# Editing a nanobody against 8-oxo-dGTP diphosphatase

The target was 8-oxo-dGTP diphosphatase from Flammeovirga.

Target sequence: MKPIQVVAAVIIDDQQRLLITQRPLHKSQGGLWEFPGGKVENSESNEEALVREIKEELSVTITVGEFIDSCQHDYGNIVIELIAYFSKVKEGSIQLNEHIDMQWISVEELEQYEWAPADVPIVDKIKENLETKLEIK

Starting nanobody, numbered sequentially along the chain: QVQLVESGGGLVQSGDSLRLSCTASGRDIFFMAMGWYRQAPGKRRELVADILILGRKIYADSVKGRFTISRDNTKDTVYLQMNSLKPEDTAVYYCNAGQSFGDNEYWGKGTQVTVSS

All structures and changes in binding came from computation, not from measurement.

## Variant 1: Q99M, S100G and F101G

These CDR3 edits caused a large predicted loss, and the binder could no longer be placed reliably. All three original residues had contacted the target's Glu66, and the binder's Phe101 had also rested against target Ile68, Phe86, Lys125 and Asn129. Glycine cannot replace a buried ring and makes a loop more flexible, so both packing and shape may have suffered.

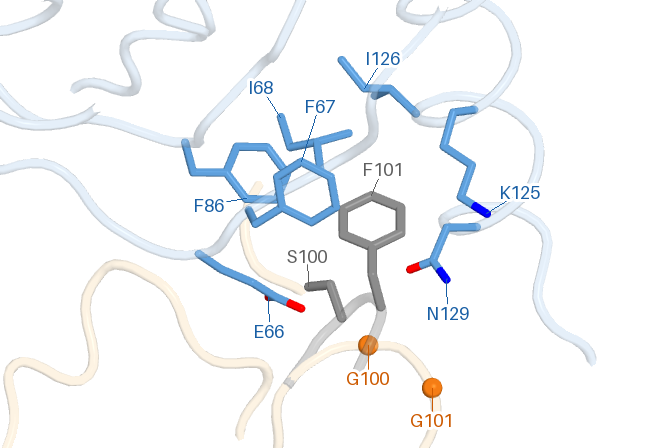
F101G and S100G, laid onto the earlier pose near target Glu66, Ile68 and Phe86, with old side chains gray, new ones orange and target residues blue. Throughout, dashed lines are the polar contacts of just the one model drawn; only those that persist from model to model count as bonds in the text.

## Variant 2: F31S

With F31S in CDR1, the modelled interaction got weaker. The binder's Phe31 had covered target Gly65, Phe86, Ser87 and Lys88. Serine gave up Ser87 and Lys88, though it hydrogen-bonded to the backbone of target Glu66. New salt bridges from the binder's Arg27 and Asp28 apparently did not offset the lost packing and the hydrogen bonds lost by its Asn96 and Ser100.

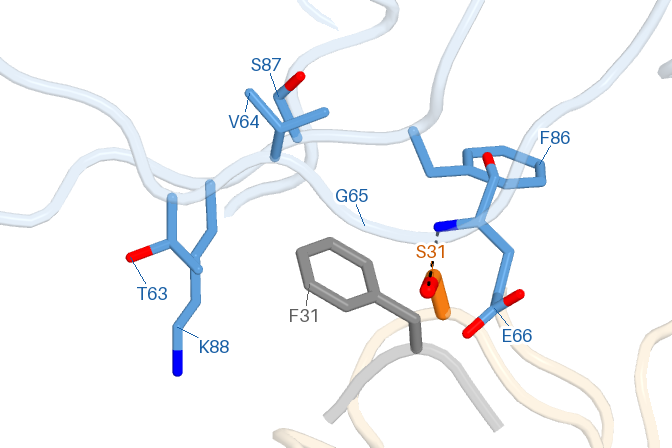
F31S beside target Gly65, Glu66, Phe86 and Lys88.

## Variant 3: Q99E and G102S

Predicted affinity decreased sharply with this CDR3 pair, leaving no trustworthy pose. The binder's Gln99 had lain against target Glu66, and its Gly102 had made a backbone hydrogen bond to the same residue. Placing one carboxylate beside another plausibly caused repulsion, although this variant could not separate the edits.

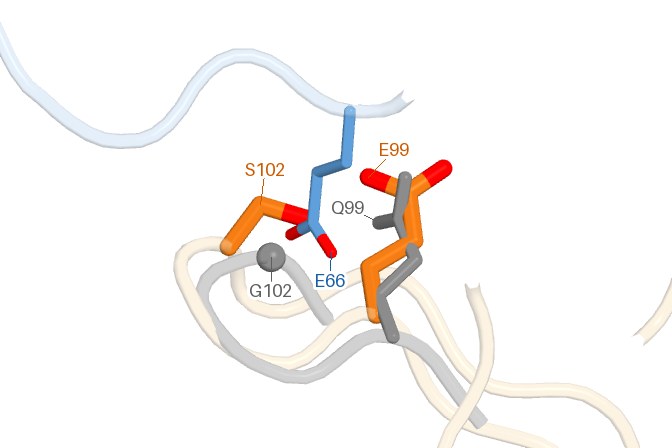
Q99E and G102S beside target Glu66.

## Variant 4: D28T

D28T in CDR1 ranked far worse, and its placement was uncertain. The binder's Asp28 had made no persistent contact with the target, so the contacts did not explain the result.

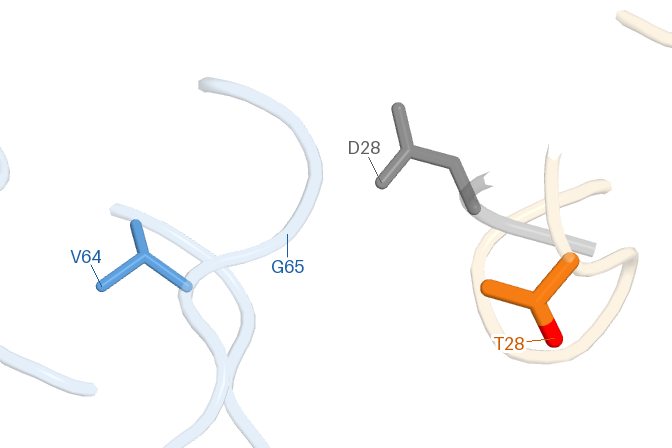
D28T near target Val64 and Gly65.

## Variant 5: F30W, R56F and F101V

One edit in each CDR added up to a large predicted loss, with no dependable model of the complex. The binder's Phe30 had touched target Ile12 and Lys88, while its Arg56 had only grazed target Leu130 and Glu131. Valine at binder position 101 was probably too short to span target Ile68, Phe86 and Lys125, but the other edits may have contributed.

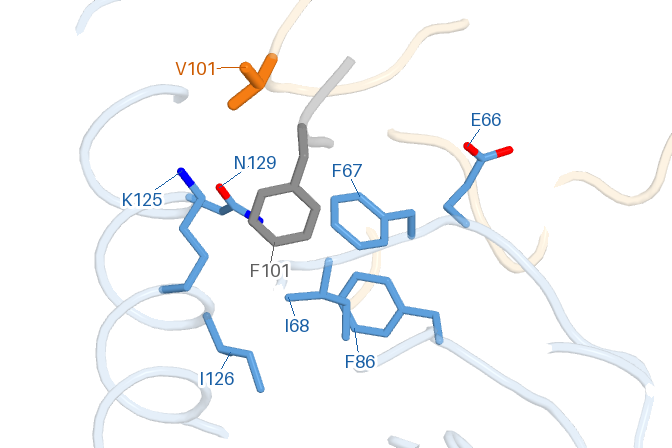
F101V among target Glu66, Ile68, Phe86 and Lys125.

## Variant 6: M32S

M32S in CDR1 was predicted to weaken binding greatly, and no convincing pose emerged. The binder's Met32 had lacked lasting target contacts, so any role was probably indirect, perhaps supporting the loop.

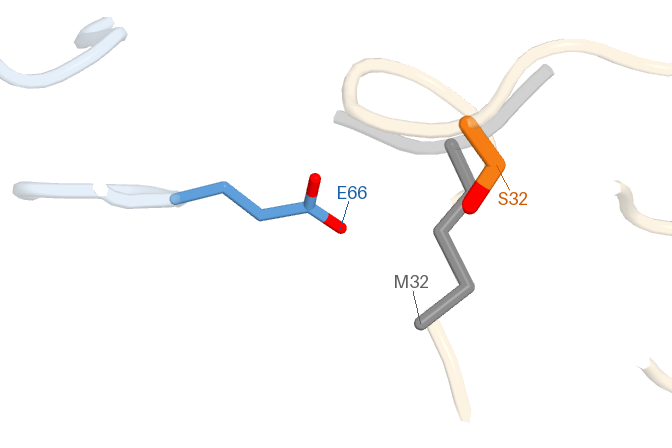
M32S with target Glu66.

## Variant 7: G102L

The modelled interaction got much weaker with G102L, and the binder's position became unclear. Its Gly102, in CDR3, had approached target Glu66 closely enough for a backbone hydrogen bond. A bulky leucine may have crowded that approach.

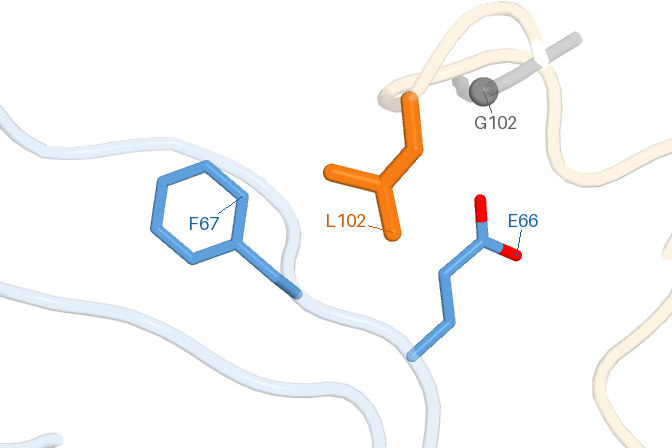
G102L near target Glu66 and Phe67.

## Variant 8: F30S, L52Y and L54M

This combination ranked far worse and gave no reliable pose. It removed the binder's Phe30 ring from target Ile12 and Lys88. It also replaced two CDR2 leucines that had touched target Leu130, with Leu54 reaching target Ile12, Leu18 and Val107 too. Disturbed hydrophobic packing was a likely cause, though no single edit could be blamed.

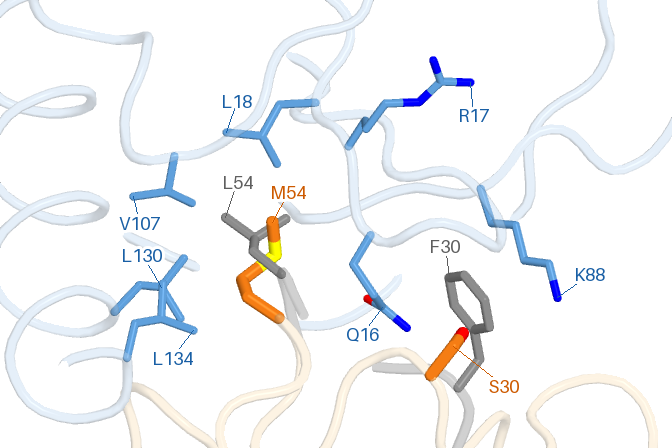
L54M and F30S near target Leu18, Lys88, Val107 and Leu130.

## Variant 9: I53L, L54F and S100F

Predicted affinity increased with these edits, and they became part of the working design, until then the starting nanobody. In CDR2, Leu53 kept isoleucine's contacts with target Ile12 and Phe86. The binder's Phe54 retained target Ile12, Leu18 and Val107, traded Leu130 for Phe86 and Ile126, and made a backbone hydrogen bond to Gln16.

In CDR3, Ser100 had offered only backbone hydrogen bonds. Phe100 kept the one to target Glu66, shifted the other from Asn129 to Lys133, and laid its ring against target Phe86, Asn129, Leu130 and Lys133. The larger side chains probably filled the greasy surface between the target's strands and helices better, though neither was tested alone. The binder's Arg27 and Arg56 also gained salt bridges to target Glu47 and Glu108, while several contacts with target Lys137 disappeared.

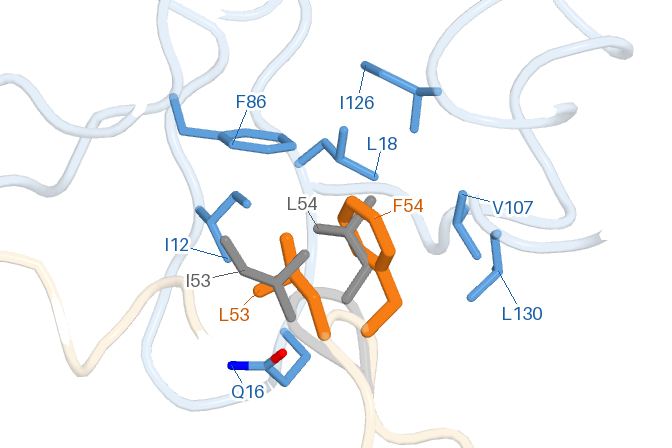
L54F and I53L among target Ile12, Leu18, Phe86, Val107 and Ile126.

## Variant 10: F30W and L53V

Against the new working design, this pair brought a large predicted loss and an unresolved pose. The binder's Phe30 had contacted target Ile12, Asp14 and Lys88, and its Leu53 had met target Ile12 and Phe86. Tryptophan may have been too large, or valine too short.

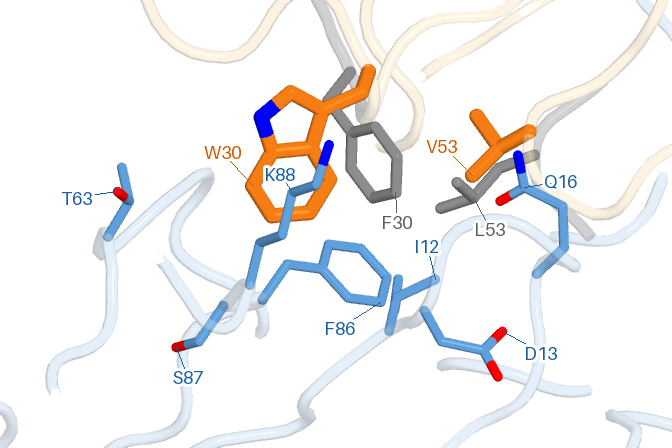
F30W and L53V near target Ile12, Phe86 and Lys88.

## Variant 11: F31S

On this background, F31S was predicted to strengthen binding, and it was carried forward. The binder's Ser31 touched only target Phe86, but its neighbor Phe30 picked up target Gly65, Phe86 and Ser87, largely taking over Phe31's old site. The binder's Phe54 meanwhile let go of target Ile12 and Phe86.

In variant 2, Phe30 had gained only Gly65. The fuller takeover here may explain why the same edit had the opposite predicted effect.

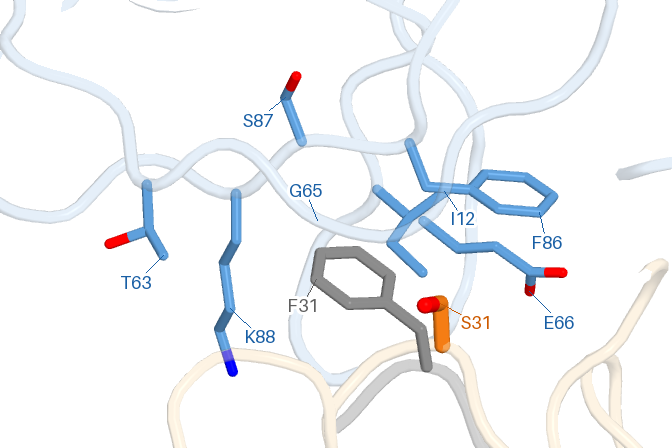
F31S beside target Gly65, Phe86, Ser87 and Lys88.

## Variant 12: F30E and S31T

The modelled interaction got weaker with these CDR1 edits. The binder's Thr31 touched target Phe86 as serine had, but its Glu30 abandoned target Gly65, Phe86, Ser87 and Lys88, making just a backbone hydrogen bond to target Gln16. Replacing the ring with a charged group that prefers water was the likelier cause.

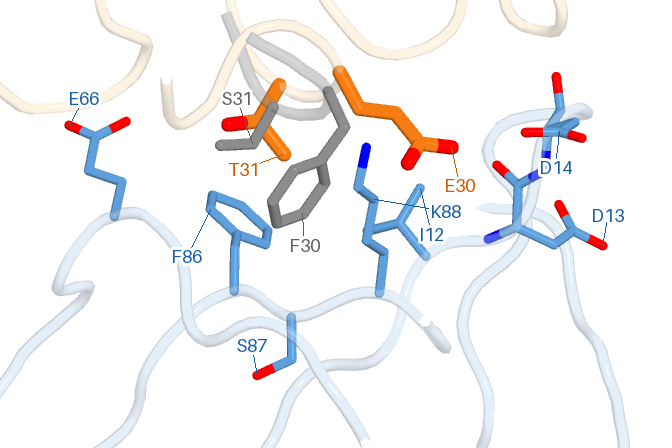
F30E and S31T near target Ile12, Phe86 and Lys88.

## Variant 13: I29V and A33T

These CDR1 edits gave a predicted gain and joined the working design. Binder position 29 had no stable target contact before or after. Thr33, unlike the alanine it replaced, brushed target Lys133, and the binder's Asp28 settled against target Gly65. Such small differences did not clearly explain the outcome.

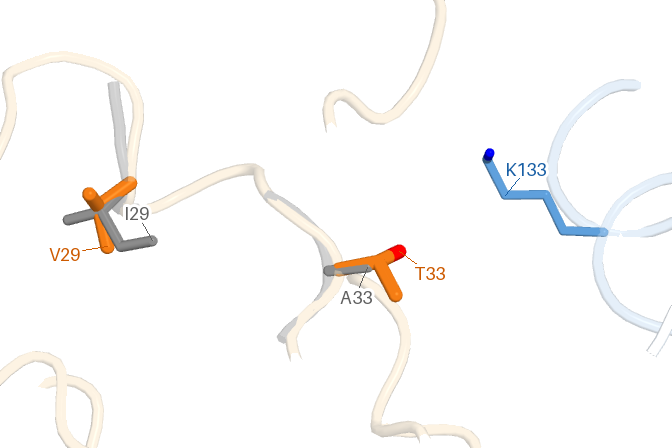
A33T and I29V with target Lys133.

## Variant 14: G102S

G102S left predicted affinity essentially unchanged and was not kept. The binder's Ser102 preserved the backbone hydrogen bond to target Glu66, suggesting room for a small side chain. That pointed to Q99E as the trouble in variant 3, although the backgrounds differed.

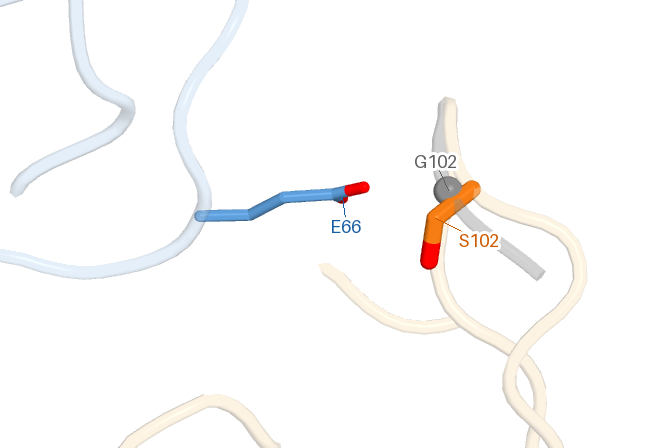
G102S beside target Glu66.

## Variant 15: M32S

M32S ranked worse than the working design, though less severely than in variant 6. Neither residue held a steady target contact, but the binder's Phe100 lost its packing against target Lys133. This fitted the idea that methionine supported the binding loops from within.

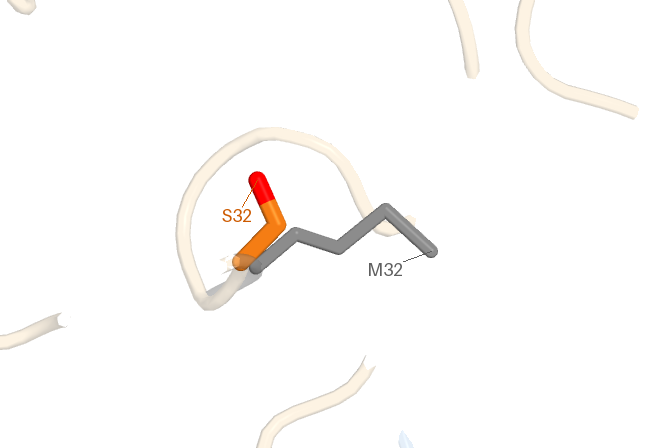
M32S, with no target residue close enough to be drawn.

## The final design

Variant 13 was the best overall, carrying I29V, F31S, A33T, I53L, L54F and S100F. It ranked far better than the start, and its interface was predicted with confidence.

Final sequence: QVQLVESGGGLVQSGDSLRLSCTASGRDVFSMTMGWYRQAPGKRRELVADILLFGRKIYADSVKGRFTISRDNTKDTVYLQMNSLKPEDTAVYYCNAGQFFGDNEYWGKGTQVTVSS

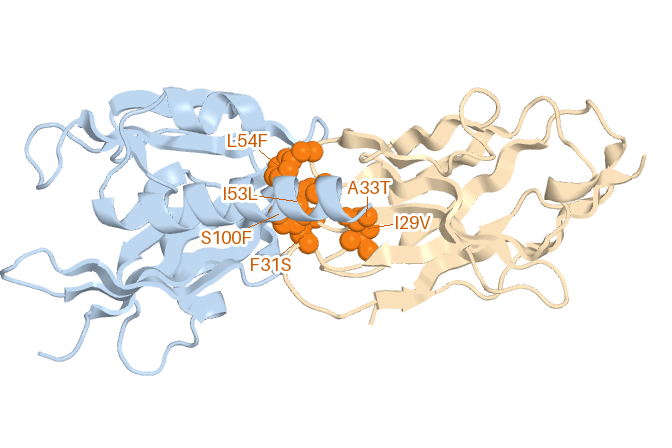
The final complex, with the target pale blue, the binder pale orange and side chains that differ from the start as orange spheres.

## What the predictions favored for this target

The predictions favored large hydrophobic side chains around target Phe86. The binder's Phe30 covered target Ile12, Gly65 and Phe86 through Lys88, and its Leu53 met target Ile12 and Phe86. Its Phe54 reached target Leu18, Val107 and Ile126, while Phe100 and Phe101 bridged Phe86 and the helix bearing Lys125 and Asn129. Serine suited binder position 31 only once the CDR2 and CDR3 edits were in place.

Polar contacts framed this core. The backbone of binder residues 100 to 102 hydrogen-bonded to target Glu66, with glycine or serine tolerated at 102. The binder's Arg27, Asp50 and Arg56 paired with target Glu47, Lys137 and Glu108, respectively.

Single edits argued against leucine at binder position 102, serine at 32 and threonine at 28. Combined edits argued, less firmly, against replacing the binder's Phe30, shrinking its Phe101, or placing an acid at position 99 beside target Glu66.